Engineer: What is the target, and where is the site?

Analyst: It is LZIC, the leucine zipper and CTNNBIP1 domain containing protein of bilaterian animals, possibly just one domain. The site is a leucine-rich helical surface bordered by polar and charged residues. All structures and outcomes here are computed rather than measured, with binding judged by scoring predicted interfaces.

Engineer: The target sequence is: MASRGKTETSKLKQNLEEQLDRLMQQLQDLEECREELDTDEYEETKKETLEQLSEFNDSLKKIMSGNMTLVDELSGMQLAIQAAISQAFKTPEVIRLFAKKQPGQLRTRLAEMDRDLMVGKLEKDLYTQQKVEILTALRKLGEKVPMFN

The starting design, a two-helix minibinder of 72 residues, is: SRKIRRMIEITENRIDFFSSILEFLIALYNRYSSGGSERDRRIASMLEPLIIQATNIINNLREKVREYEEEL

Co-folded model of the target and the binder:
Amino acid sequence: MASRGKTETSKLKQNLEEQLDRLMQQLQDLEECREELDTDEYEETKKETLEQLSEFNDSLKKIMSGNMTLVDELSGMQLAIQAAISQAFKTPEVIRLFAKKQPGQLRTRLAEMDRDLMVGKLEKDLYTQQKVEILTALRKLGEKVPMFN
Amino acid sequence: SRKIRRMIEITENRIDFFSSILEFLIALYNRYSSGGSERDRRIASMLEPLIIQATNIINNLREKVREYEEEL
Repeated sequence: MASRGKTETSKLKQNLEEQLDRLMQQLQDLEECREELDTDEYEETKKETLEQLSEFNDSLKKIMSGNMTLVDELSGMQLAIQAAISQAFKTPEVIRLFAKKQPGQLRTRLAEMDRDLMVGKLEKDLYTQQKVEILTALRKLGEKVPMFN
Repeated sequence: SRKIRRMIEITENRIDFFSSILEFLIALYNRYSSGGSERDRRIASMLEPLIIQATNIINNLREKVREYEEEL
């Protein structure tokens, strides 16, 4: 009986991770359809999504600060939600690396982007956006980050 | 209509995400509610606000889907 409860929770946790991947793909698809949508509707949908996730994350933080058992149980959900609301919101690979606590791979990605910018493979506006996302992810993981302007 | 159908799809995916959160929270709540100790009951009660919040988010998104469907 008790082991069956843990197995059910583990399956639901896996389903949540799969649904996070779907949400990230849909938000990326929203960005790709930006020209088809009215600018106001796109911005309002994005704003509402981020507000709902941010409010829920705040509630998670309050509850987790009061109980170490809940930290153990909810930390994966919290990281998934934080990945969804971070500045890495538009770059699924950065969100995944942040959620999986992969600072070494985040640093590797940043070095690759610096190189790609220099050789002209990466547009400057996209580079700036993704660099801010990666530095934000590293900061949230407790890493020392370089200065960015 | 094509734009509206796209908005319905996006909103339904937001519902699916929060529904997955809600399912996980309910399973966790049920596990601790069945535990029998005062500690476990306290943990279950701390989950109640999250369950309510996720439910409210889902209901608001379902209302948005209905509004989009009326525009078709």

The first round tries p.Arg14Leu in the binder's first helix. Arg14 forms a salt bridge with target Glu48 and hydrogen bonds with Thr49 and Gln52. What happens?

Analyst: Predicted binding is reduced. Leucine lies against target Thr49 but cannot make those polar bonds, which probably explains the loss. Arg14 stays.

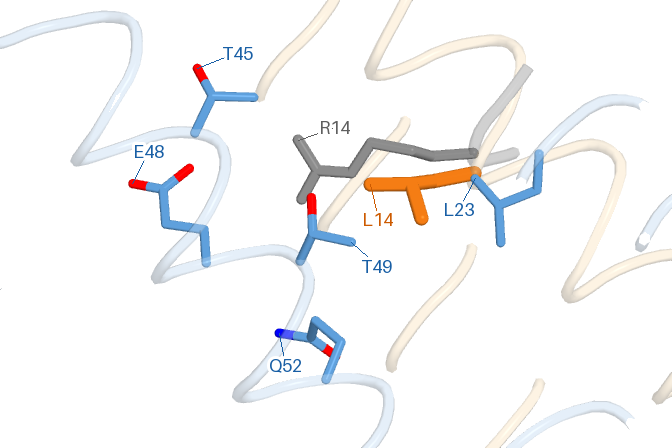
Binder p.Arg14Leu near target Glu48, Thr49 and Gln52, with the old side chain gray, the new one orange and target residues blue. Throughout, dashed lines are the polar contacts of just the one model drawn; the text goes by what most predictions agree on, which may be fewer bonds.

Engineer: What about p.Phe24Ile, further along that helix? The ring rests against target Thr9, Leu12, Lys13 and Met77.

Analyst: The predicted effect is positive, and this becomes the best design so far. Isoleucine gives up target Thr9, keeps the others and reaches Leu16. A compact, branched side chain may fit this hydrophobic patch better than a flat ring.

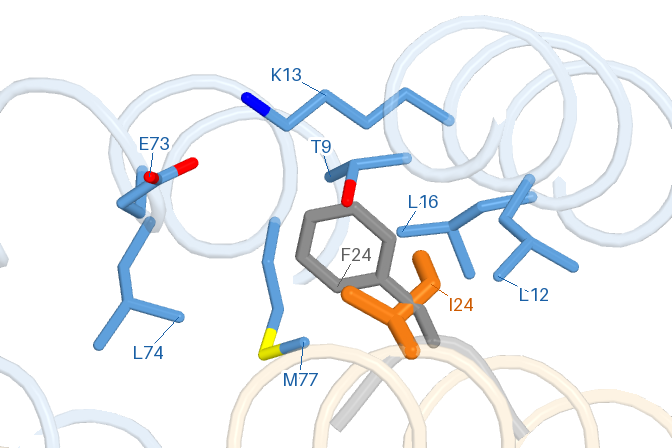
Binder p.Phe24Ile among target Thr9, Leu12, Lys13, Leu16 and Met77.

Engineer: In the second helix, binder Leu61 only grazes target Glu48 and Gln52. How does p.Leu61Asn fare?

Analyst: Predicted binding is unchanged, so Leu61 remains. Asparagine hydrogen-bonds to target Gln52, but such a bond at the rim may only replace one with water.

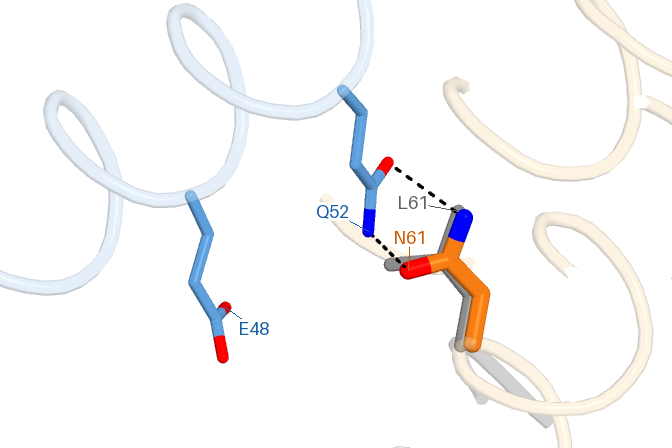
Binder p.Leu61Asn beside target Glu48 and Gln52.

Engineer: Next is p.Gln53Tyr in the same helix. The glutamine touches target Phe56 and hydrogen-bonds to Ser59 and the backbone of Glu55.

Analyst: That design is inferior by the score and is dropped. Tyrosine touches the same residues and bonds to target Glu55, but the Ser59 bond disappears, as does binder Met46's contact with target Ile63. The ring may be too bulky for close packing here.

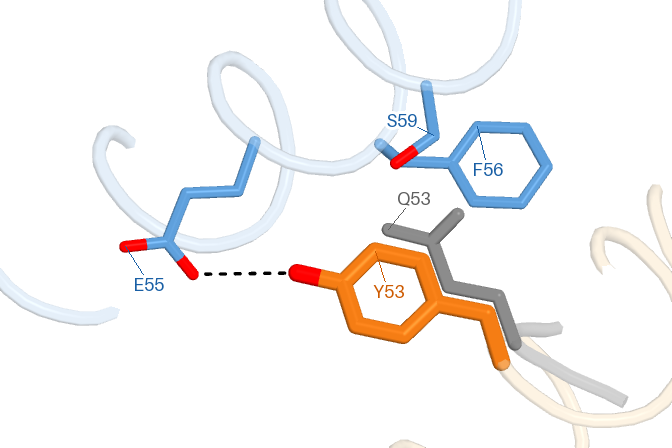
Binder p.Gln53Tyr with target Glu55, Phe56 and Ser59.

Engineer: Now a round combines p.Met7Lys, p.Asn13Leu, p.Ile21Tyr and p.Arg31Thr in the first helix. On the target, Met7 meets Glu41 and Thr45, Asn13 meets Gln26, Ile21 sits against Phe56, Met77 and Ile81, and Arg31 pairs with Glu73.

Analyst: Predicted binding is greatly reduced, and none is kept. Lys7 retains only target Glu41, Leu13 adds Arg22 and Leu23, Tyr21 trades Ile81 for Leu16, and Thr31 loses the salt bridge. Crowding by tyrosine and the missing charge pair are plausible causes, but this round cannot separate the mutations.

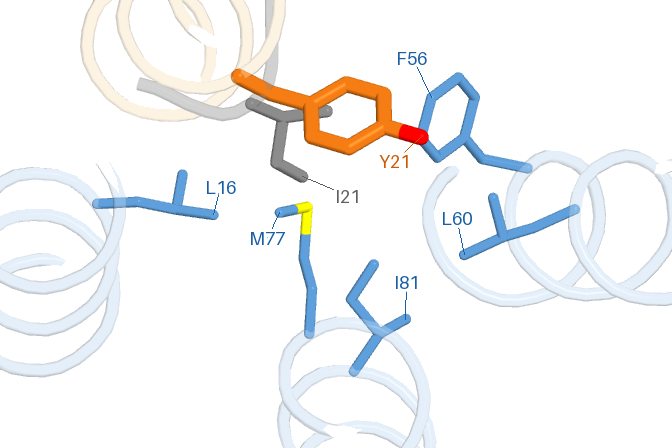
Binder p.Ile21Tyr among target Leu16, Phe56, Leu60, Met77 and Ile81.

Engineer: Binder Ile10, early in the first helix, contacts target Leu30. Does p.Ile10Leu matter?

Analyst: It is superior by the score and joins Ile24 in the best design so far. Leucine keeps target Leu30 and adds Gln26, Leu27 and Thr45, while binder Arg6 gains a salt bridge with target Glu36. Branching further from the backbone probably lets leucine fill this space better, and it also suits helices.

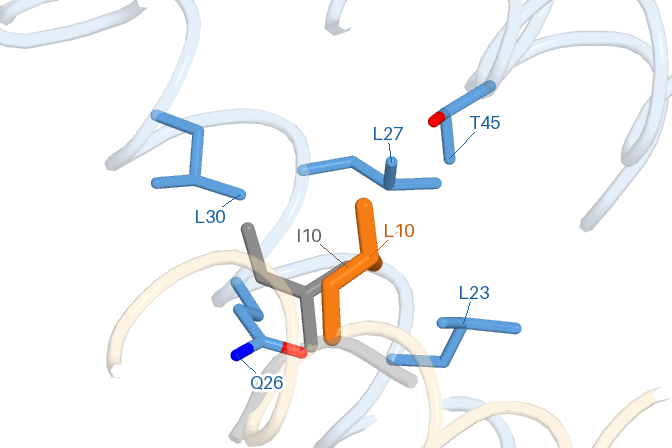
Binder p.Ile10Leu near target Gln26, Leu27, Leu30 and Thr45.

Engineer: And p.Glu23Gln? That first-helix glutamate just brushes target Leu12 and Asn15.

Analyst: The predicted effect is neutral, and Glu23 stays. Glutamine is equally peripheral, so the charge seems to matter little.

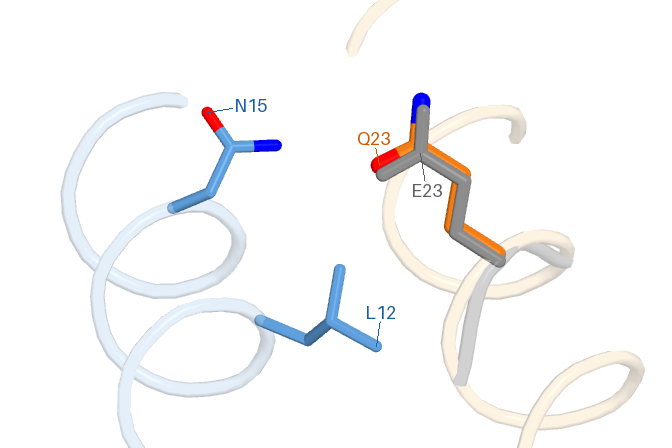
Binder p.Glu23Gln beside target Leu12 and Asn15.

Engineer: Binder Asn60, in the second helix, has no consistent partner on the target. What does p.Asn60Arg do?

Analyst: It leaves predicted binding unchanged and is not adopted. Arginine reaches toward target Glu48 and Gln52, but the contact is apparently too faint to count.

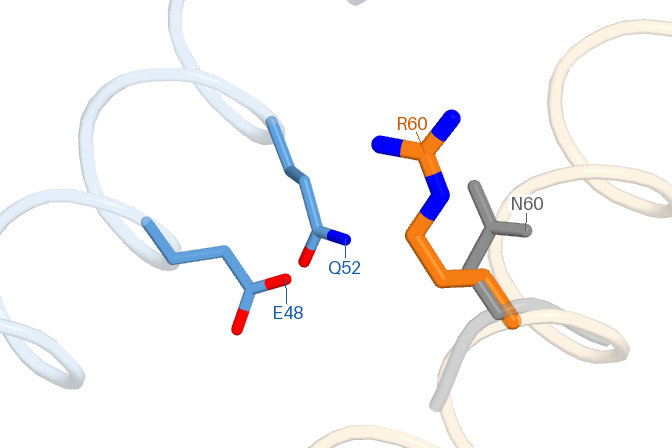
Binder p.Asn60Arg near target Glu48 and Gln52.

Engineer: Then comes p.Ile21Phe, where the isoleucine nestles against target Phe56, Met77 and Ile81.

Analyst: The predicted effect is strongly negative, so Ile21 stays. Phenylalanine adds target Leu16 and Leu60, yet binder Asn13 loses target Gln26 and binder Ile57 loses target Gln52. The ring may wedge the surfaces apart, so touching more residues need not mean fitting better.

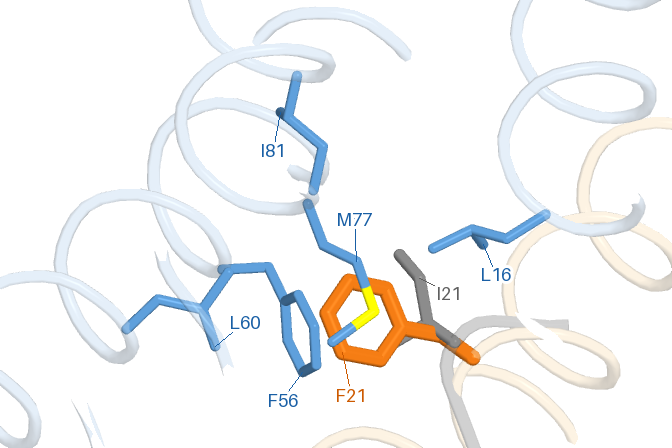
Binder p.Ile21Phe among target Leu16, Phe56, Leu60, Met77 and Ile81.

Engineer: What of p.Asp40Asn, early in the second helix? The aspartate touches Met1 at the very start of the target.

Analyst: The two designs are level by the score, and Asp40 remains. Asparagine finds no lasting partner, suggesting that the contact with a probably mobile chain end contributes little.

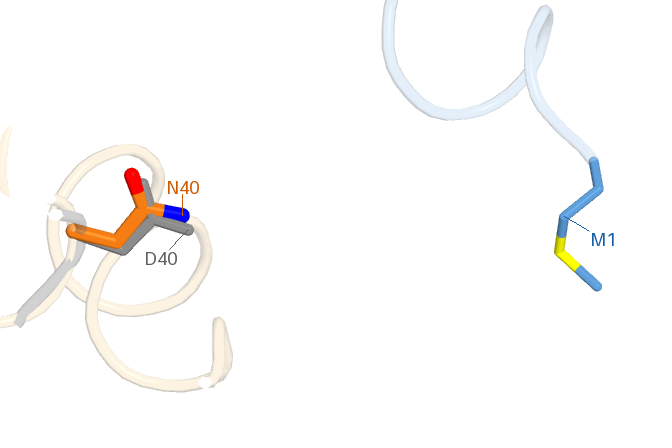
Binder p.Asp40Asn near target Met1.

Engineer: Binder Phe17, midway along the first helix, is surrounded by target Leu16, Gln19, Leu20, Leu23, Leu53, Ile81 and Ala84. How does p.Phe17Lys do?

Analyst: Predicted binding is sharply reduced, and the mutation is rejected. The binder can no longer be placed reliably, so its new contacts are unknown. Swapping a ring for a charge in this leucine-lined pocket probably costs both packing and hydration.

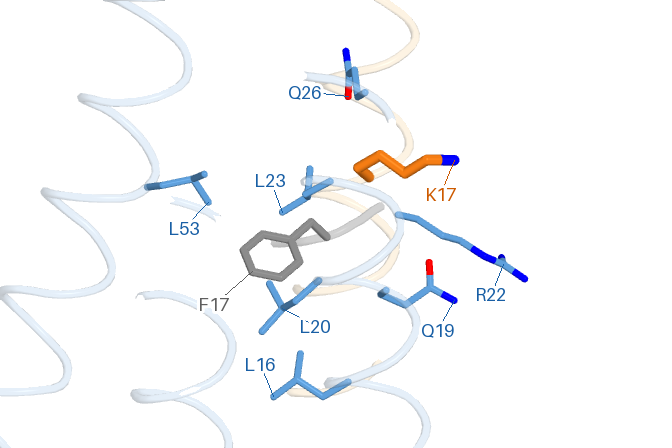
Binder p.Phe17Lys with target Leu16, Gln19, Leu20, Leu23 and Leu53.

Engineer: The next round tries p.Ile21Val, again at the residue facing target Phe56, Met77 and Ile81.

Analyst: Valine is inferior by the score, though less so than phenylalanine. It keeps target Phe56 and Met77 but falls short of Ile81. The pocket seems sensitive to size, with valine underfilling it and rings crowding it. Ile21 stays.

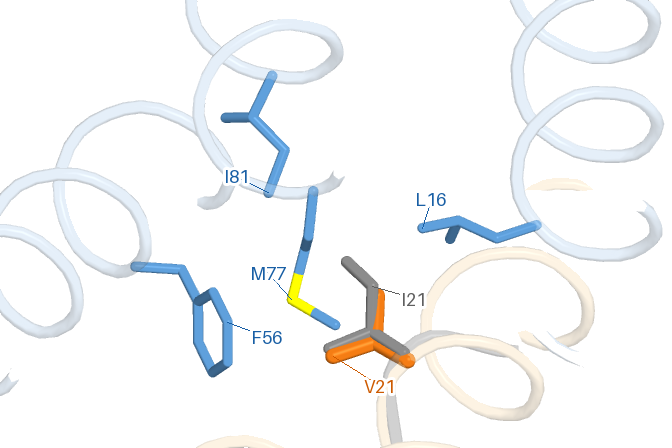
Binder p.Ile21Val among target Leu16, Phe56, Met77 and Ile81.

Engineer: In the second helix, binder Met46 lies across target Ile63, Gly66, Asn67 and Leu70. What follows from p.Met46Gln?

Analyst: Predicted binding is unchanged, and Met46 is retained. Glutamine keeps only target Leu70, and the contacts do not explain why that costs so little.

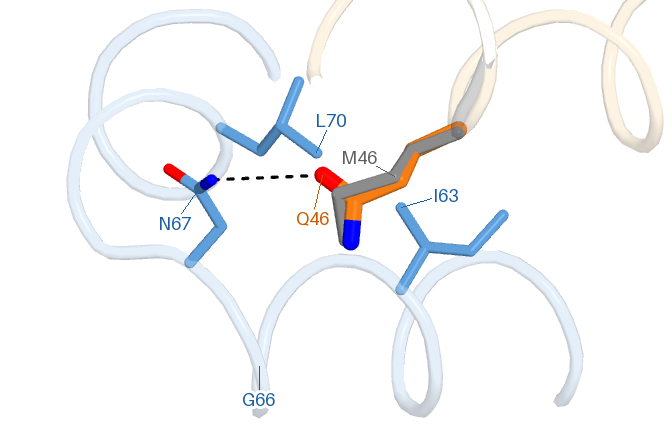
Binder p.Met46Gln near target Ile63, Gly66, Asn67 and Leu70.

Engineer: Take p.Ser20Glu, p.Ile24Phe, p.Leu28Met and p.Met46Gln together. On the target, Ser20 touches Asn15, Leu16 and Gln19, and Ile24 touches Leu12, Lys13, Leu16 and Met77. Leu28 meets Glu73, and Met46 has the partners just named.

Analyst: The combination is far inferior by the score and is discarded. Glu20 keeps only target Gln19, and Phe24 only Leu12 and Met77. Met28 adds target Leu74, while Gln46 touches Leu70 and hydrogen-bonds to Asn67. Restoring Phe24 undoes an earlier gain, and Gln46 alone is neutral. Glutamate may also be too large and charged for its spot, but that is not isolated.

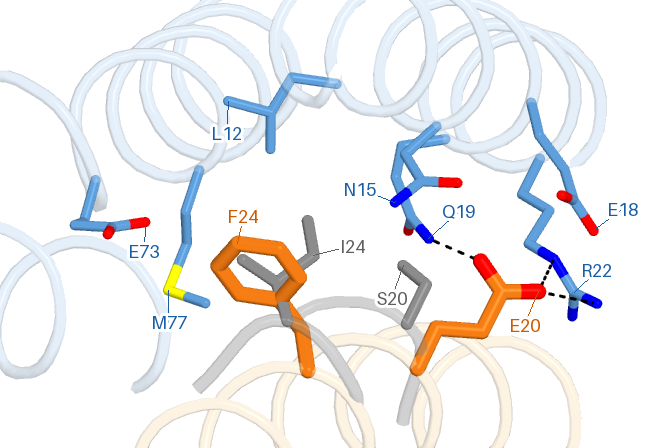
Binder p.Ile24Phe and p.Ser20Glu near target Leu12, Asn15, Gln19 and Met77.

Engineer: Another round combines p.Asn13Ala, p.Ser20Ala, p.Ala27Tyr and p.Asn60Arg. Asn13 touches target Arg22 and hydrogen-bonds to Gln26, and Ser20 meets target Asn15, Leu16 and Gln19. First-helix Ala27 skims target Leu12, and Asn60 has no regular partner.

Analyst: Predicted binding is improved, and all four enter the best design so far. Ala13 gives up the hydrogen bond but rests against target Arg22, Leu23 and Gln26, while Ala20 keeps serine's neighbours. Tyr27 covers target Glu8 and Leu12 and hydrogen-bonds to Thr9, and Arg60 now forms a salt bridge with target Glu48. The alanines may steady the helix and allow a close approach while tyrosine extends the interface. No single mutation can take the credit, and Arg60 alone is neutral.

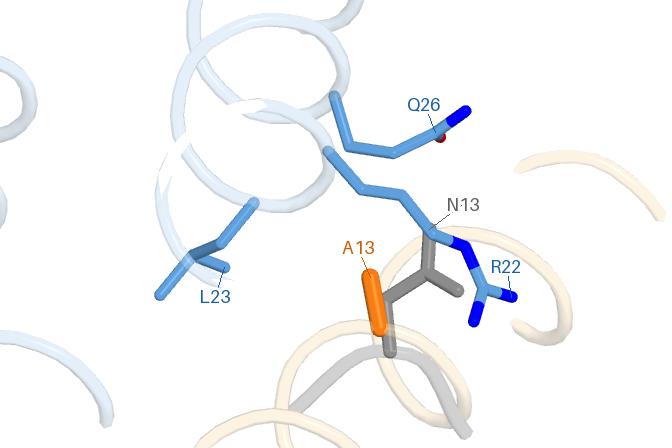
Binder p.Asn13Ala with target Arg22, Leu23 and Gln26.

Engineer: Binder Arg39, near the start of the second helix, hydrogen-bonds to target Thr69. What about p.Arg39Lys?

Analyst: The predicted effect is negligible, so Arg39 stays. Lysine makes only glancing contact with target Thr69, which suggests that this edge bond is dispensable.

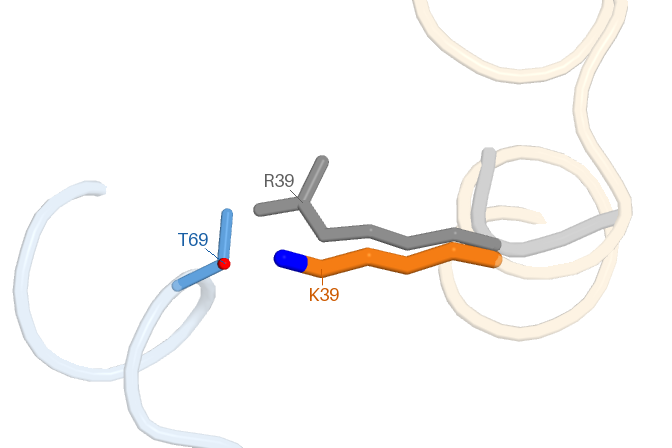
Binder p.Arg39Lys beside target Thr69.

Engineer: Consider p.Phe17Tyr, p.Ala20Asn, p.Leu50Phe and p.Lys64Leu. Phe17 fills the pocket around target Leu16, Leu20, Leu23 and Leu53, and Ala20 faces target Asn15, Leu16 and Gln19. In the second helix, Leu50 contacts target Phe56, Ser59, Leu60 and Ile63, while Lys64 hardly reaches target Glu48.

Analyst: Their predicted effect is strongly negative, and none is carried forward. The predicted arrangement is too uncertain to assign contacts. A buried hydroxyl at binder position 17 or extra bulk at 20 or 50 could be responsible, but the cause is unresolved.

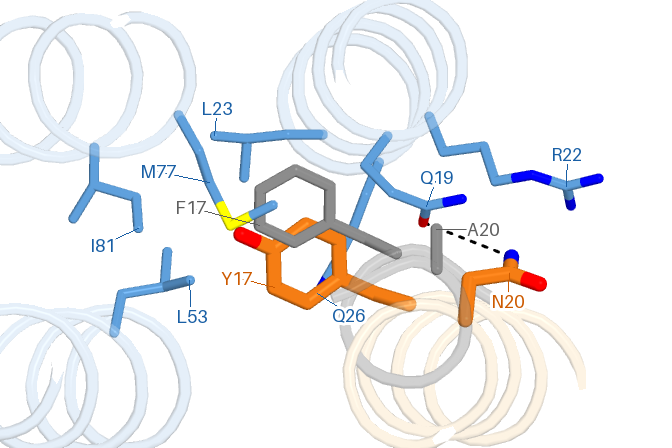
Binder p.Phe17Tyr and p.Ala20Asn near target Gln19, Leu23, Leu53 and Ile81.

Engineer: Which design is best overall?

Analyst: The one carrying p.Ile10Leu, p.Asn13Ala, p.Ser20Ala, p.Phe24Ile, p.Ala27Tyr and p.Asn60Arg. Its predicted binding is greatly improved over the start, and its interface is modelled with confidence. Its sequence is: SRKIRRMIELTEARIDFFSAILEILIYLYNRYSSGGSERDRRIASMLEPLIIQATNIINRLREKVREYEEEL

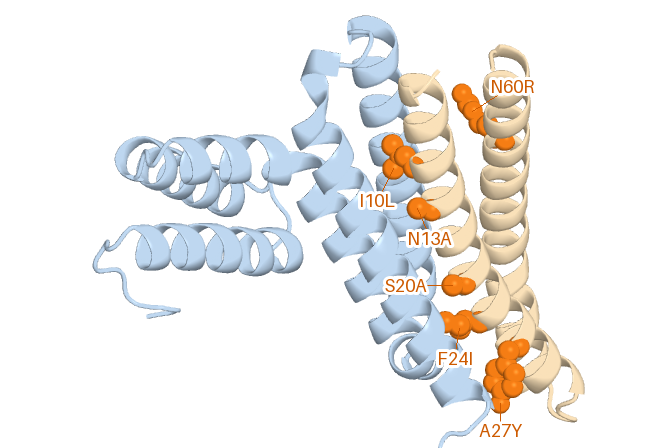
The whole final complex, with the target pale blue, the binder pale orange and side chains that differ from the start as orange spheres.

Engineer: So what does this target want from a binder?

Analyst: The predictions favor a closely fitted hydrophobic stripe on the binder's first helix: Leu10 against target Leu27 and Leu30, Phe17 in the leucine pocket, Ile21 against target Phe56, Met77 and Ile81, and Ile24 against target Leu12 and Leu16. Binder Ile43, Leu47 and Leu50 extend that surface from the second helix, though none is tested alone.

Beside the stripe, the predictions favor Arg14 bonding to target Glu48, Thr49 and Gln52, and Gln53 bonding to target Ser59. Ala13, Ala20, Tyr27 and Arg60 are supported only as a group, and binder positions 23, 39, 40, 46 and 61 tolerate the single mutations tried. The changes to avoid, by these predictions, are a charge at binder position 17, a ring at 21, 24 or 53, a smaller side chain at 21, and loss of Arg14's polar bonds.